# Reading a nanobody interface, one substitution at a time

Target (SinR family protein from Acinetobacter, possibly one domain of it): MAVYSISYDLYKEGQSYEALIKELKSFDSWCHLMKSYWLISTPKSADEIYEKLNKHLDKNDHVLVLQASKDFRGWLSLKGCDWIQEHI

Starting nanobody: QVQLVETGGGLVQAGGSLRLSCAASGNLDDIIGLGWFRQAPGKQRELVAAISFLGDTKYADSVKGRFTISRDNTKGSVYLQMNSLKPEDTAVYYCAARYSSFDDPPRLYWGRGTQVTVSS

Structure prediction before any mutation:
């Protein structure tokens, strides 16, 4: 299991956004930290995660999947801090 | 849905110390930080200190080096240790919780406040 950060910029918000959100919530464990920033815990690789997300995106959308490390700081919700500490 | 209760205020001589406590209860899941504001008569409420759940802190310039904010890792408690108190620190001190929302601007929730009076 590894933790990945998911960041995105969506050019169109409508139904692509809803499908992307549904896909993000389909992973075993997830945390929605900021408007367009999520963490997920999964045995999948970054390529496998990207493939699952990209089917909901059009060519003007940007997404980054990056493996997270244990070294983190920030002003986060209690729920978000607990999730990170539990899964990283 | 978050409740904030302050304790520890009172009357103290200049140069003295006080420790304020705040107990936050209810659903804290979406709170991104706890802190203290103060309001002197006729003045606007101002930030004194804030702390994140990861231990990052912020202080007003007027209290740096004299006040220390801390939290209890097992509870929604936050503390303000106030040393070297001056008469200008006299105010009502409010515990505050910053609500995490995706909306702009973020919301703050307040306790009832506790009076701190520093006599010369």
């Amino acid at each position: 299991m590894a933790v990945y950060s998911i960041s995105y910029d969506l050019y169109k918000e409508g139904q692509s956004y809803e499908a992307l959100i549904k896909e993000l919530k389909s992973f075993d464990s997830w945390c929605h930290l900021m408007k367009s920033y999520w963490l997920i815990s999964t045995p999948k690789s970054a390529d496998e995660i990207y493939e699952k997300l990209n089917k909901h995106l059009d060519k003007n959308d940007h997404v980054l999947v990056l493996q997270a490390s244990k070294d983190f700081r920030g002003w986060l919700s209690l729920k978000g801090c607990d999730w990170i500490q539990e899964h990283i | 849905q978050v409740q904030l209760v302050e304790t520890g205020g009172g009357l103290v001589q200049a140069g003295g110390s006080l420790r304020l406590s705040c107990a936050a209860s209810g659903n804290l899941d979406d709170i991104i930080g706890l802190g203290w504001f103060r309001q002197a008569p006729g003045k606007q409420r101002e930030l004194v200190a804030a702390i994140s759940f990861l231990g990052d802190t912020k202080y007003a310039d007027s209290v740096k080096g004299r006040f220390t904010i801390s939290r209890d890792n097992t509870k929604g408690s936050v503390y303000l240790q106030m040393n070297s108190l001056k008469p200008e620190d006299t105010a009502v001190y409010y515990c505050a919780a910053r609500y995490s929302s995706f909306d702009d601007p973020p919301r703050l929730y307040w306790g009832r406040g506790t009076q701190v009076t520093v006599s010369s």

Nanobody residues are numbered sequentially along the chain shown, not by an antibody scheme. Structures and binding outcomes here are all predicted by computation; nothing has been measured.

In the starting model, the target offers a loop from F72 to S77, the start of the helix that follows it (L78, K79, C81), and a strand at H32, L33 and M34. W75 is the centerpiece. The nanobody's A50, S52, D56 and K58, all in CDR2, rest against it, and D56 also forms a salt bridge with the target's R73. CDR2 also places L54 against F72, R73, G74 and C81, and F53 against L78. In CDR1, L28 touches L78, I32 touches L76 and S77, and the backbones of D29 and I31 hydrogen-bond with those of K79 and L78. In CDR3, F102 covers the strand.

Each design below is compared with the parent, meaning the best design so far.

## G33K

G33 sits in CDR1 and makes only slight contact with the target's W75. The substitution puts a long, positively charged side chain there. How does G33K rate as a modification to the nanobody's binding?

Result: Harmful, most likely; the design is predicted to bind worse, and the parent stays. The model gives no reliable position for K33. A likely reason is bulk, since glycine has no side chain and lysine has a long one to fit in.

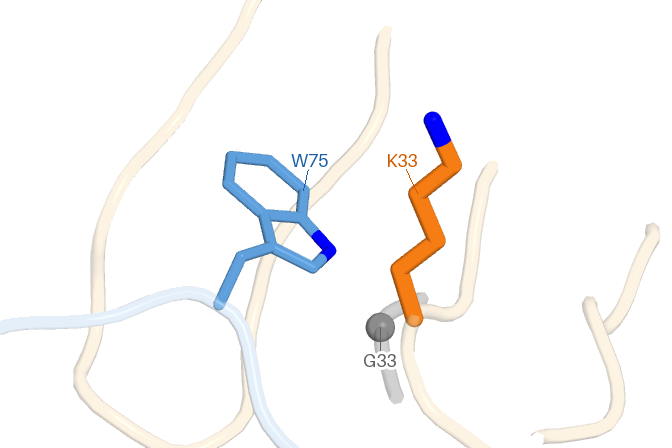
G33K beside the target's W75, with the old side chain in gray, the new one in orange and the target in blue. These views use one predicted model apiece and draw its polar contacts as dashes; the text follows the consensus of the predictions, so the two can differ.

## I31L, S52D and L54A

Three substitutions arrive together. In CDR1, I31 pairs with L78 through its backbone. In CDR2, S52 touches W75, and L54 reaches F72, R73, G74 and C81. If these were the only differences from the parent, would binding remain the same?

Result: No, it is predicted to decrease, and the parent stays. None of the three new residues has a dependable placement. Trimming leucine to alanine gives up greasy surface, which may contribute, but this design cannot separate the three effects.

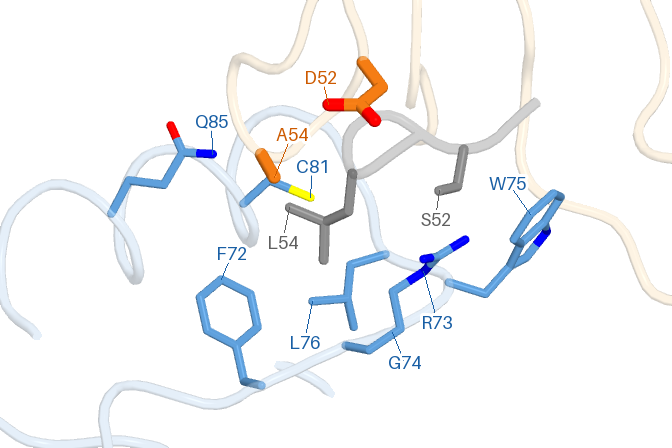
L54A and S52D near the target's F72, R73, G74, W75, L76, C81 and Q85.

## L54R

Here L54 changes alone. This CDR2 leucine lies against the target's F72, R73, G74 and C81, and arginine replaces it with a longer, charged side chain. Would swapping the parent for the L54R variant improve the predicted hit?

Result: No, a setback; predicted binding is worse, and the parent stays. R54 has no trustworthy position in the model. The likely problem is charge: arginine gives up leucine's greasy contact and brings a second positive group near the target's own R73.

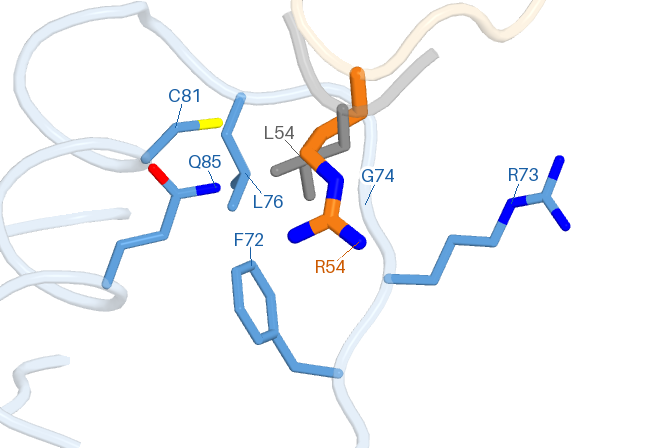
L54R near the target's F72, R73, G74, L76, C81 and Q85.

## I51V, S52F and F102V

Two of these substitutions are in CDR2, where I51 only grazes W75 and S52 rests on it. The third is in CDR3, where F102 covers H32, L33 and M34. Should this combination be prioritized when choosing which nanobodies to make?

Result: No, deprioritize it; binding is predicted to fall, and the parent stays. The model does not settle on positions for V51, F52 or V102. With three changes and no clear contacts, the cause stays open.

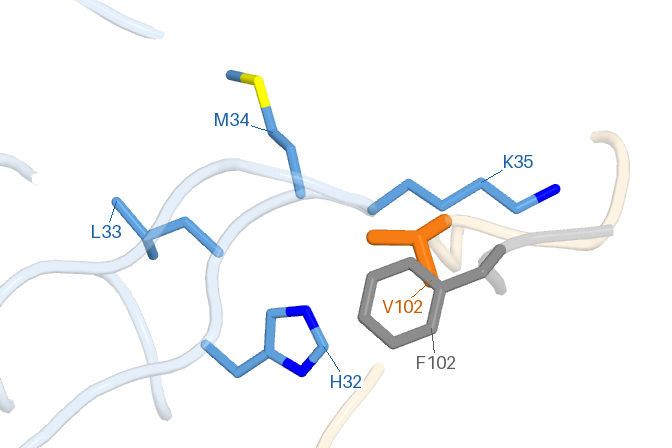
F102V beside the target's H32, L33, M34 and K35.

## F102P

F102 now changes alone. Proline is smaller than phenylalanine, has no aromatic ring, and restricts the backbone. The old residue covers H32, L33 and M34 on the target's strand. How does F102P rate as a modification to binding?

Result: Beneficial, most likely; predicted binding is far better, and F102P joins the parent. P102 still touches H32 and M34, though no longer L33. Elsewhere, D30 gains a salt bridge with K79, and I32 gains contact with W75 plus a backbone hydrogen bond to it. A stiffer CDR3 loop may be the reason.

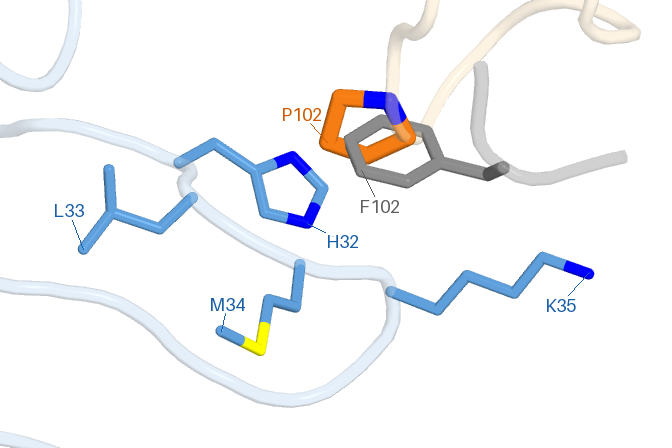
F102P beside the target's H32, L33, M34 and K35.

## D56N

In CDR2, D56 forms a salt bridge with the target's R73 and rests on W75. Asparagine is nearly the same size but carries no charge. If D56N were the only difference from the parent, would binding remain the same?

Result: No, it is predicted to decrease, and the parent stays. The side chains of N56 and S52 now hydrogen-bond to the backbone of G74, and N56 touches G74 and W75. The backbones of D29 and L54 gain bonds to S77 and R73, while I32 loses its backbone bond to W75. Losing the charge opposite R73 probably outweighs the gains.

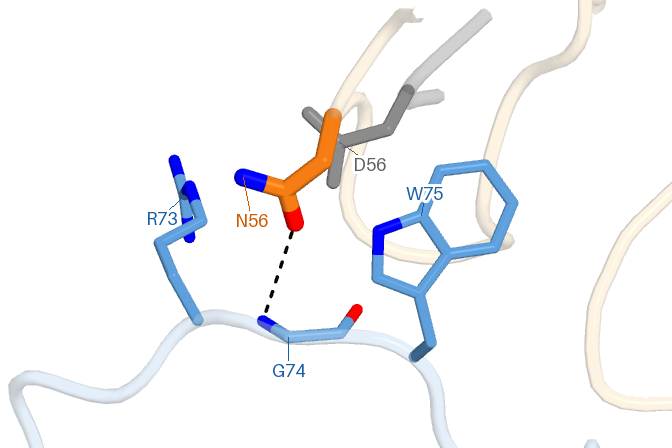
D56N near the target's R73, G74 and W75.

## D29E, S52N and D56T

D29, in CDR1, contacts K79 and bonds with it backbone to backbone. In CDR2, S52 touches W75, and D56 pairs with R73 while resting on W75. Would swapping the parent for this triple variant improve the predicted hit?

Result: No, a large setback; predicted binding is far worse, and the parent stays. E29 keeps both K79 contacts. N52 still touches W75, and its side chain bonds to the backbone of G74. The backbone of L54 gains a bond to R73. T56 keeps W75 but cannot form the salt bridge, a plausible contributor, though the three changes are not separated.

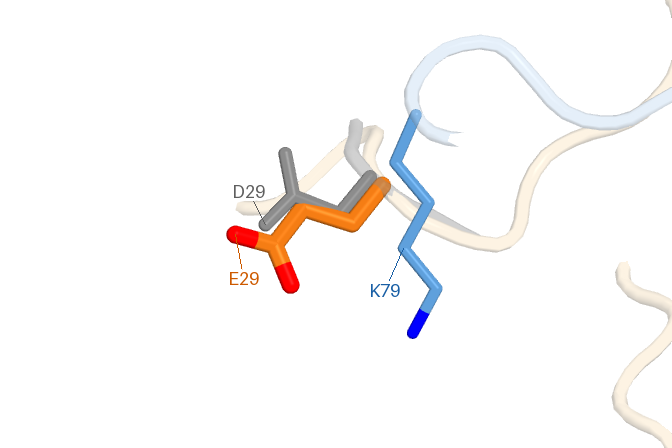
D29E beside the target's K79.

## G55S, D56W and P102F

G55 has no steady target contact. Its CDR2 neighbor D56 holds R73 and W75, and P102 in CDR3 touches H32 and M34. The last substitution restores the starting phenylalanine. Should this combination be prioritized?

Result: No, deprioritize it; binding is predicted to fall far below the parent, which stays. None of the new side chains is placed with confidence. The design discards both the charge facing R73 and the proline in CDR3, and either loss could contribute.

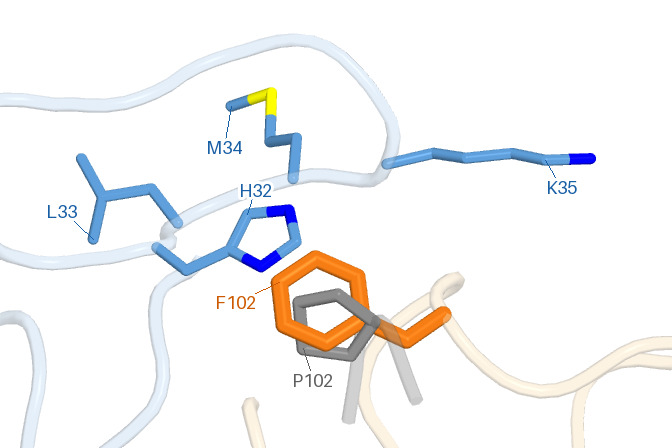
P102F beside the target's H32, L33, M34 and K35.

## G33L

Position 33 returns, this time with a greasy side chain. G33 only brushes W75, so leucine might be expected to add contact with that aromatic ring. How does G33L rate as a modification to binding?

Result: Harmful, most likely; predicted binding is worse, and the parent stays. L33 does settle against W75, so the added contact is not enough. As with lysine, the likely trouble is bulk where glycine has none.

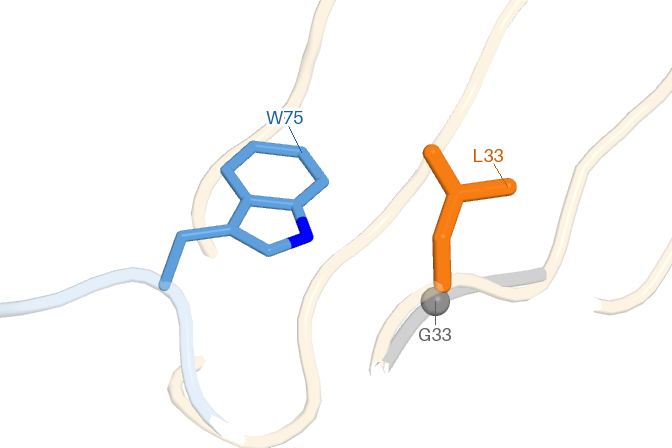
G33L beside the target's W75.

## I31L and L54I

Both substitutions exchange one greasy residue for another of equal size but different branching. I31 bonds to L78 through its backbone, and in the current parent L54 touches F72 and C81. If these were the only differences, would binding remain the same?

Result: No, it is predicted to decrease sharply, and the parent stays. Neither new residue has a reliable position. Since size and greasiness barely change, side-chain shape may be what matters, but the pair does not show at which position.

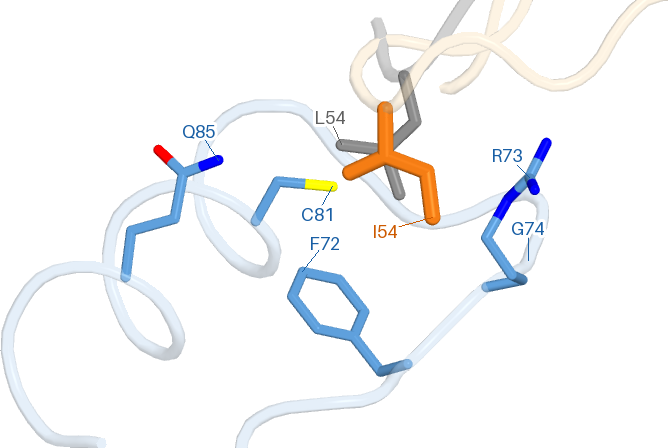
L54I near the target's F72, R73, G74, C81 and Q85.

## I32V, A50I and T57S

I32, in CDR1, touches W75 and L76 and makes a backbone hydrogen bond to W75. In CDR2, A50 rests on W75, while T57 only skims it. Would swapping the parent for this triple variant improve the predicted hit?

Result: Yes, an improvement; predicted binding is better, and all three substitutions join the parent. V32 keeps its backbone bond and now touches L76 and S77. I50 stays on W75, and S57 still skims it. The backbone of L54 gains a bond to R73, though L54 loses contact with F72. The larger, greasier I50 may cover W75 better, but the trio's credit is shared.

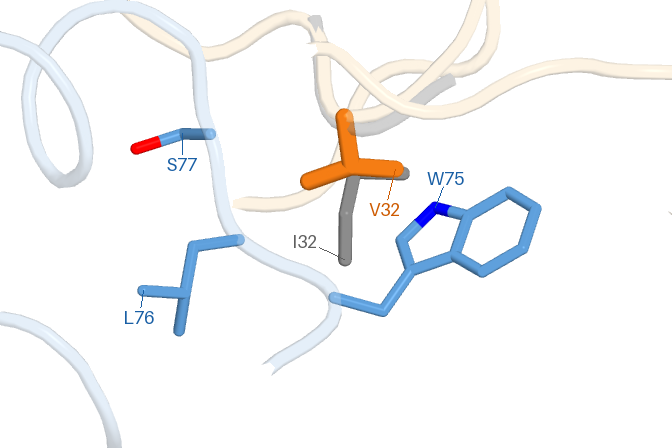
I32V near the target's W75, L76 and S77.

## R107Q

R107 lies in CDR3 and has no steady contact with the target. Glutamine removes its positive charge. Should R107Q be prioritized when choosing which nanobodies to make?

Result: No, deprioritize it; binding is predicted to fall, and the parent stays. Q107 has no steady target contact either, so the contacts do not explain this result.

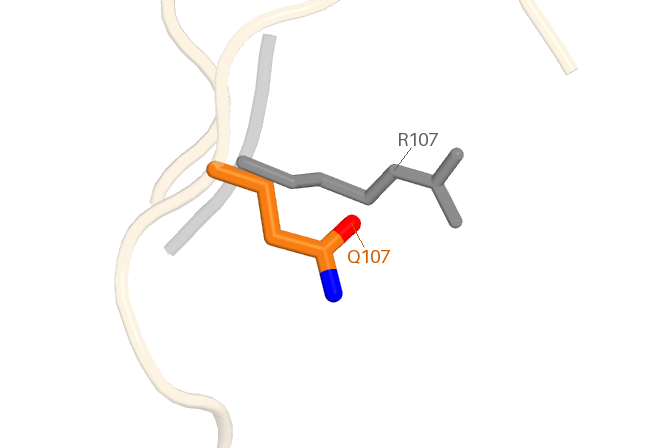
R107Q, with no target residue close enough to be drawn.

## D56L

D56 still pairs with R73 and rests on W75. Leucine trades its charge for a greasy side chain of moderate size. How does D56L rate as a modification to binding?

Result: Harmful, most likely; predicted binding is worse, and the parent stays. L56 touches R73, G74 and W75, and the backbone of D29 gains a bond to S77, but V32 loses its backbone bond to W75. Greasy contact probably does not replace the salt bridge with R73.

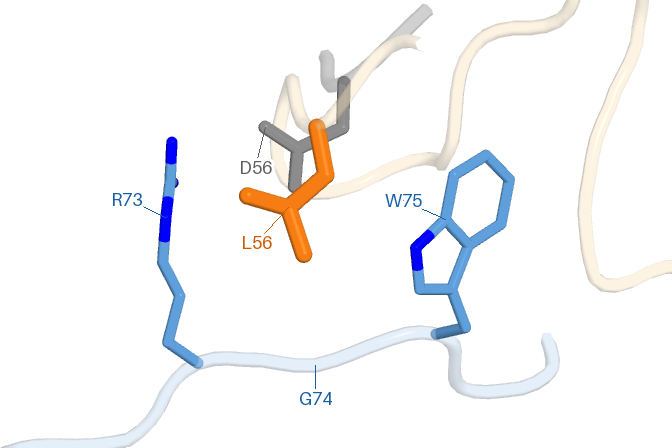
D56L near the target's R73, G74 and W75.

## S101P and L108F

Both residues are in CDR3, and neither has a steady contact with the target. One substitution adds a proline next to P102; the other adds an aromatic ring. If these were the only differences from the parent, would binding remain the same?

Result: No, it is predicted to increase, and both substitutions join the parent. P101 and F108 still have no steady target contact, but D103 gains a hydrogen bond to the target's Y17. Proline may help by stiffening the loop, though the pair is never split.

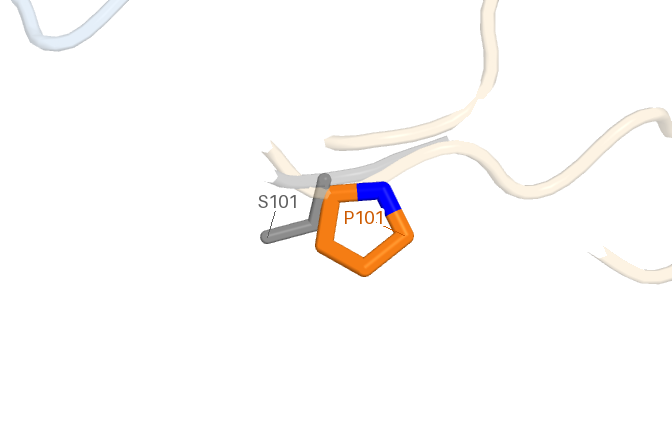
S101P, with no target residue close enough to be drawn.

## L54I

In the current parent, L54 touches C81 and makes a backbone hydrogen bond to R73. Isoleucine is tested here without any partner. Would swapping the parent for the L54I variant improve the predicted hit?

Result: No, a setback; predicted binding is worse, and the parent stays. I54 still touches C81, but the backbone bond to R73 is gone. Isoleucine is as greasy as leucine, so its different shape is the likelier problem.

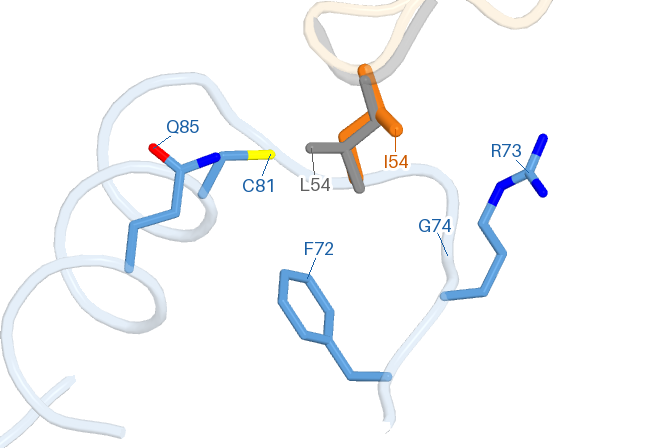
L54I near the target's F72, R73, G74, C81 and Q85.

## D30F, V32I and S52L

D30, in CDR1, makes slight contact with S77. V32 touches W75, L76 and S77 and has a backbone bond to W75, while S52 in CDR2 rests on W75. Should this combination, which restores the starting isoleucine at position 32, be prioritized?

Result: No, deprioritize it; binding is predicted to fall far below the parent, which stays. The model places none of the three new side chains reliably. Replacing a charged aspartate with a greasy ring may hurt, but the effects are not separated.

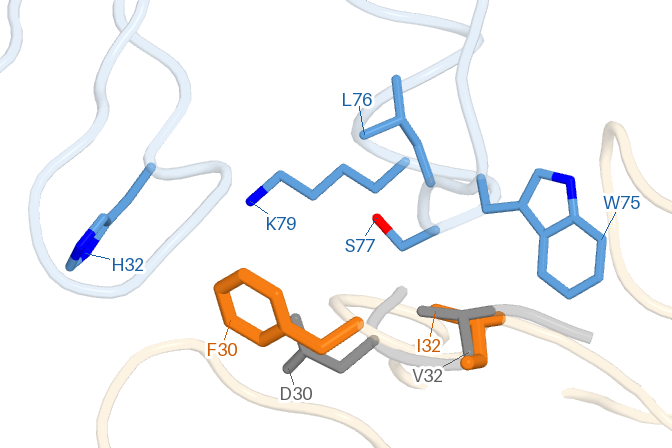
V32I and D30F near the target's H32, W75, L76, S77 and K79.

## D30T

D30 now changes alone. It makes slight contact with S77, and threonine removes its negative charge. How does D30T rate as a modification to binding?

Result: Harmful, most likely; predicted binding is far worse, and the parent stays. T30 makes the same slight contact with S77, while D103 loses its hydrogen bond to Y17. Losing a negative charge near the target's K79 may matter, but the contacts do not fully explain so large a drop.

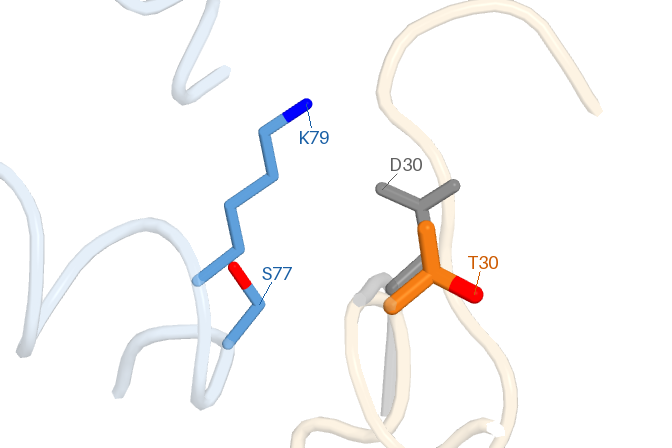
D30T near the target's S77 and K79.

## The best design

The best design carries I32V, A50I, T57S, S101P, F102P and L108F, and is predicted to bind far better than the starting nanobody. Its model also shows framework residue K75 touching L78 and forming a salt bridge with the target's D82.

Final nanobody: QVQLVETGGGLVQAGGSLRLSCAASGNLDDIVGLGWFRQAPGKQRELVAIISFLGDSKYADSVKGRFTISRDNTKGSVYLQMNSLKPEDTAVYYCAARYSPPDDPPRFYWGRGTQVTVSS

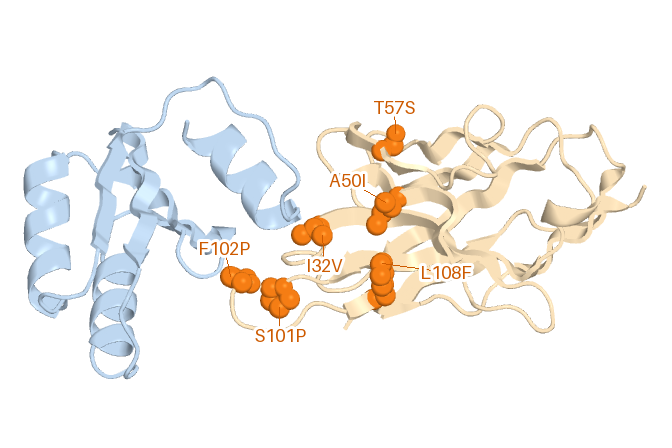
The whole final complex, with the target in pale blue, the nanobody in pale orange and the side chains that differ from the start as orange spheres.

## What this target wants from a binder

The predictions favor a CDR2 built around W75 and R73. Position 56 wants aspartate: asparagine and leucine each lose on their own, even while touching W75, so a negative charge facing R73 looks valuable. Position 54 wants leucine, since arginine and isoleucine both lose alone. That argues for a greasy side chain of the right shape.

In CDR1, keep glycine at 33, where both a charged and a greasy replacement lose, and aspartate at 30, where threonine costs a great deal. D29 and I31 meet K79 and L78 through their backbones, so the loop's path probably matters there.

In CDR3, proline at 102 is the clearest single gain, and it suits the strand at H32 and M34 better than phenylalanine. Keep R107 too, although its role is unexplained.

Some lessons stay shared. Valine at 32, isoleucine at 50 and serine at 57 help as a set, as do proline at 101 and phenylalanine at 108. Every design that changes S52 loses, but always with other substitutions present, so keeping serine is only the cautious choice.

Above all, the predictions warn against judging a substitution by its own contacts. Several losing designs gain contacts, and two substitutions that touch nothing on the target accompany a gain.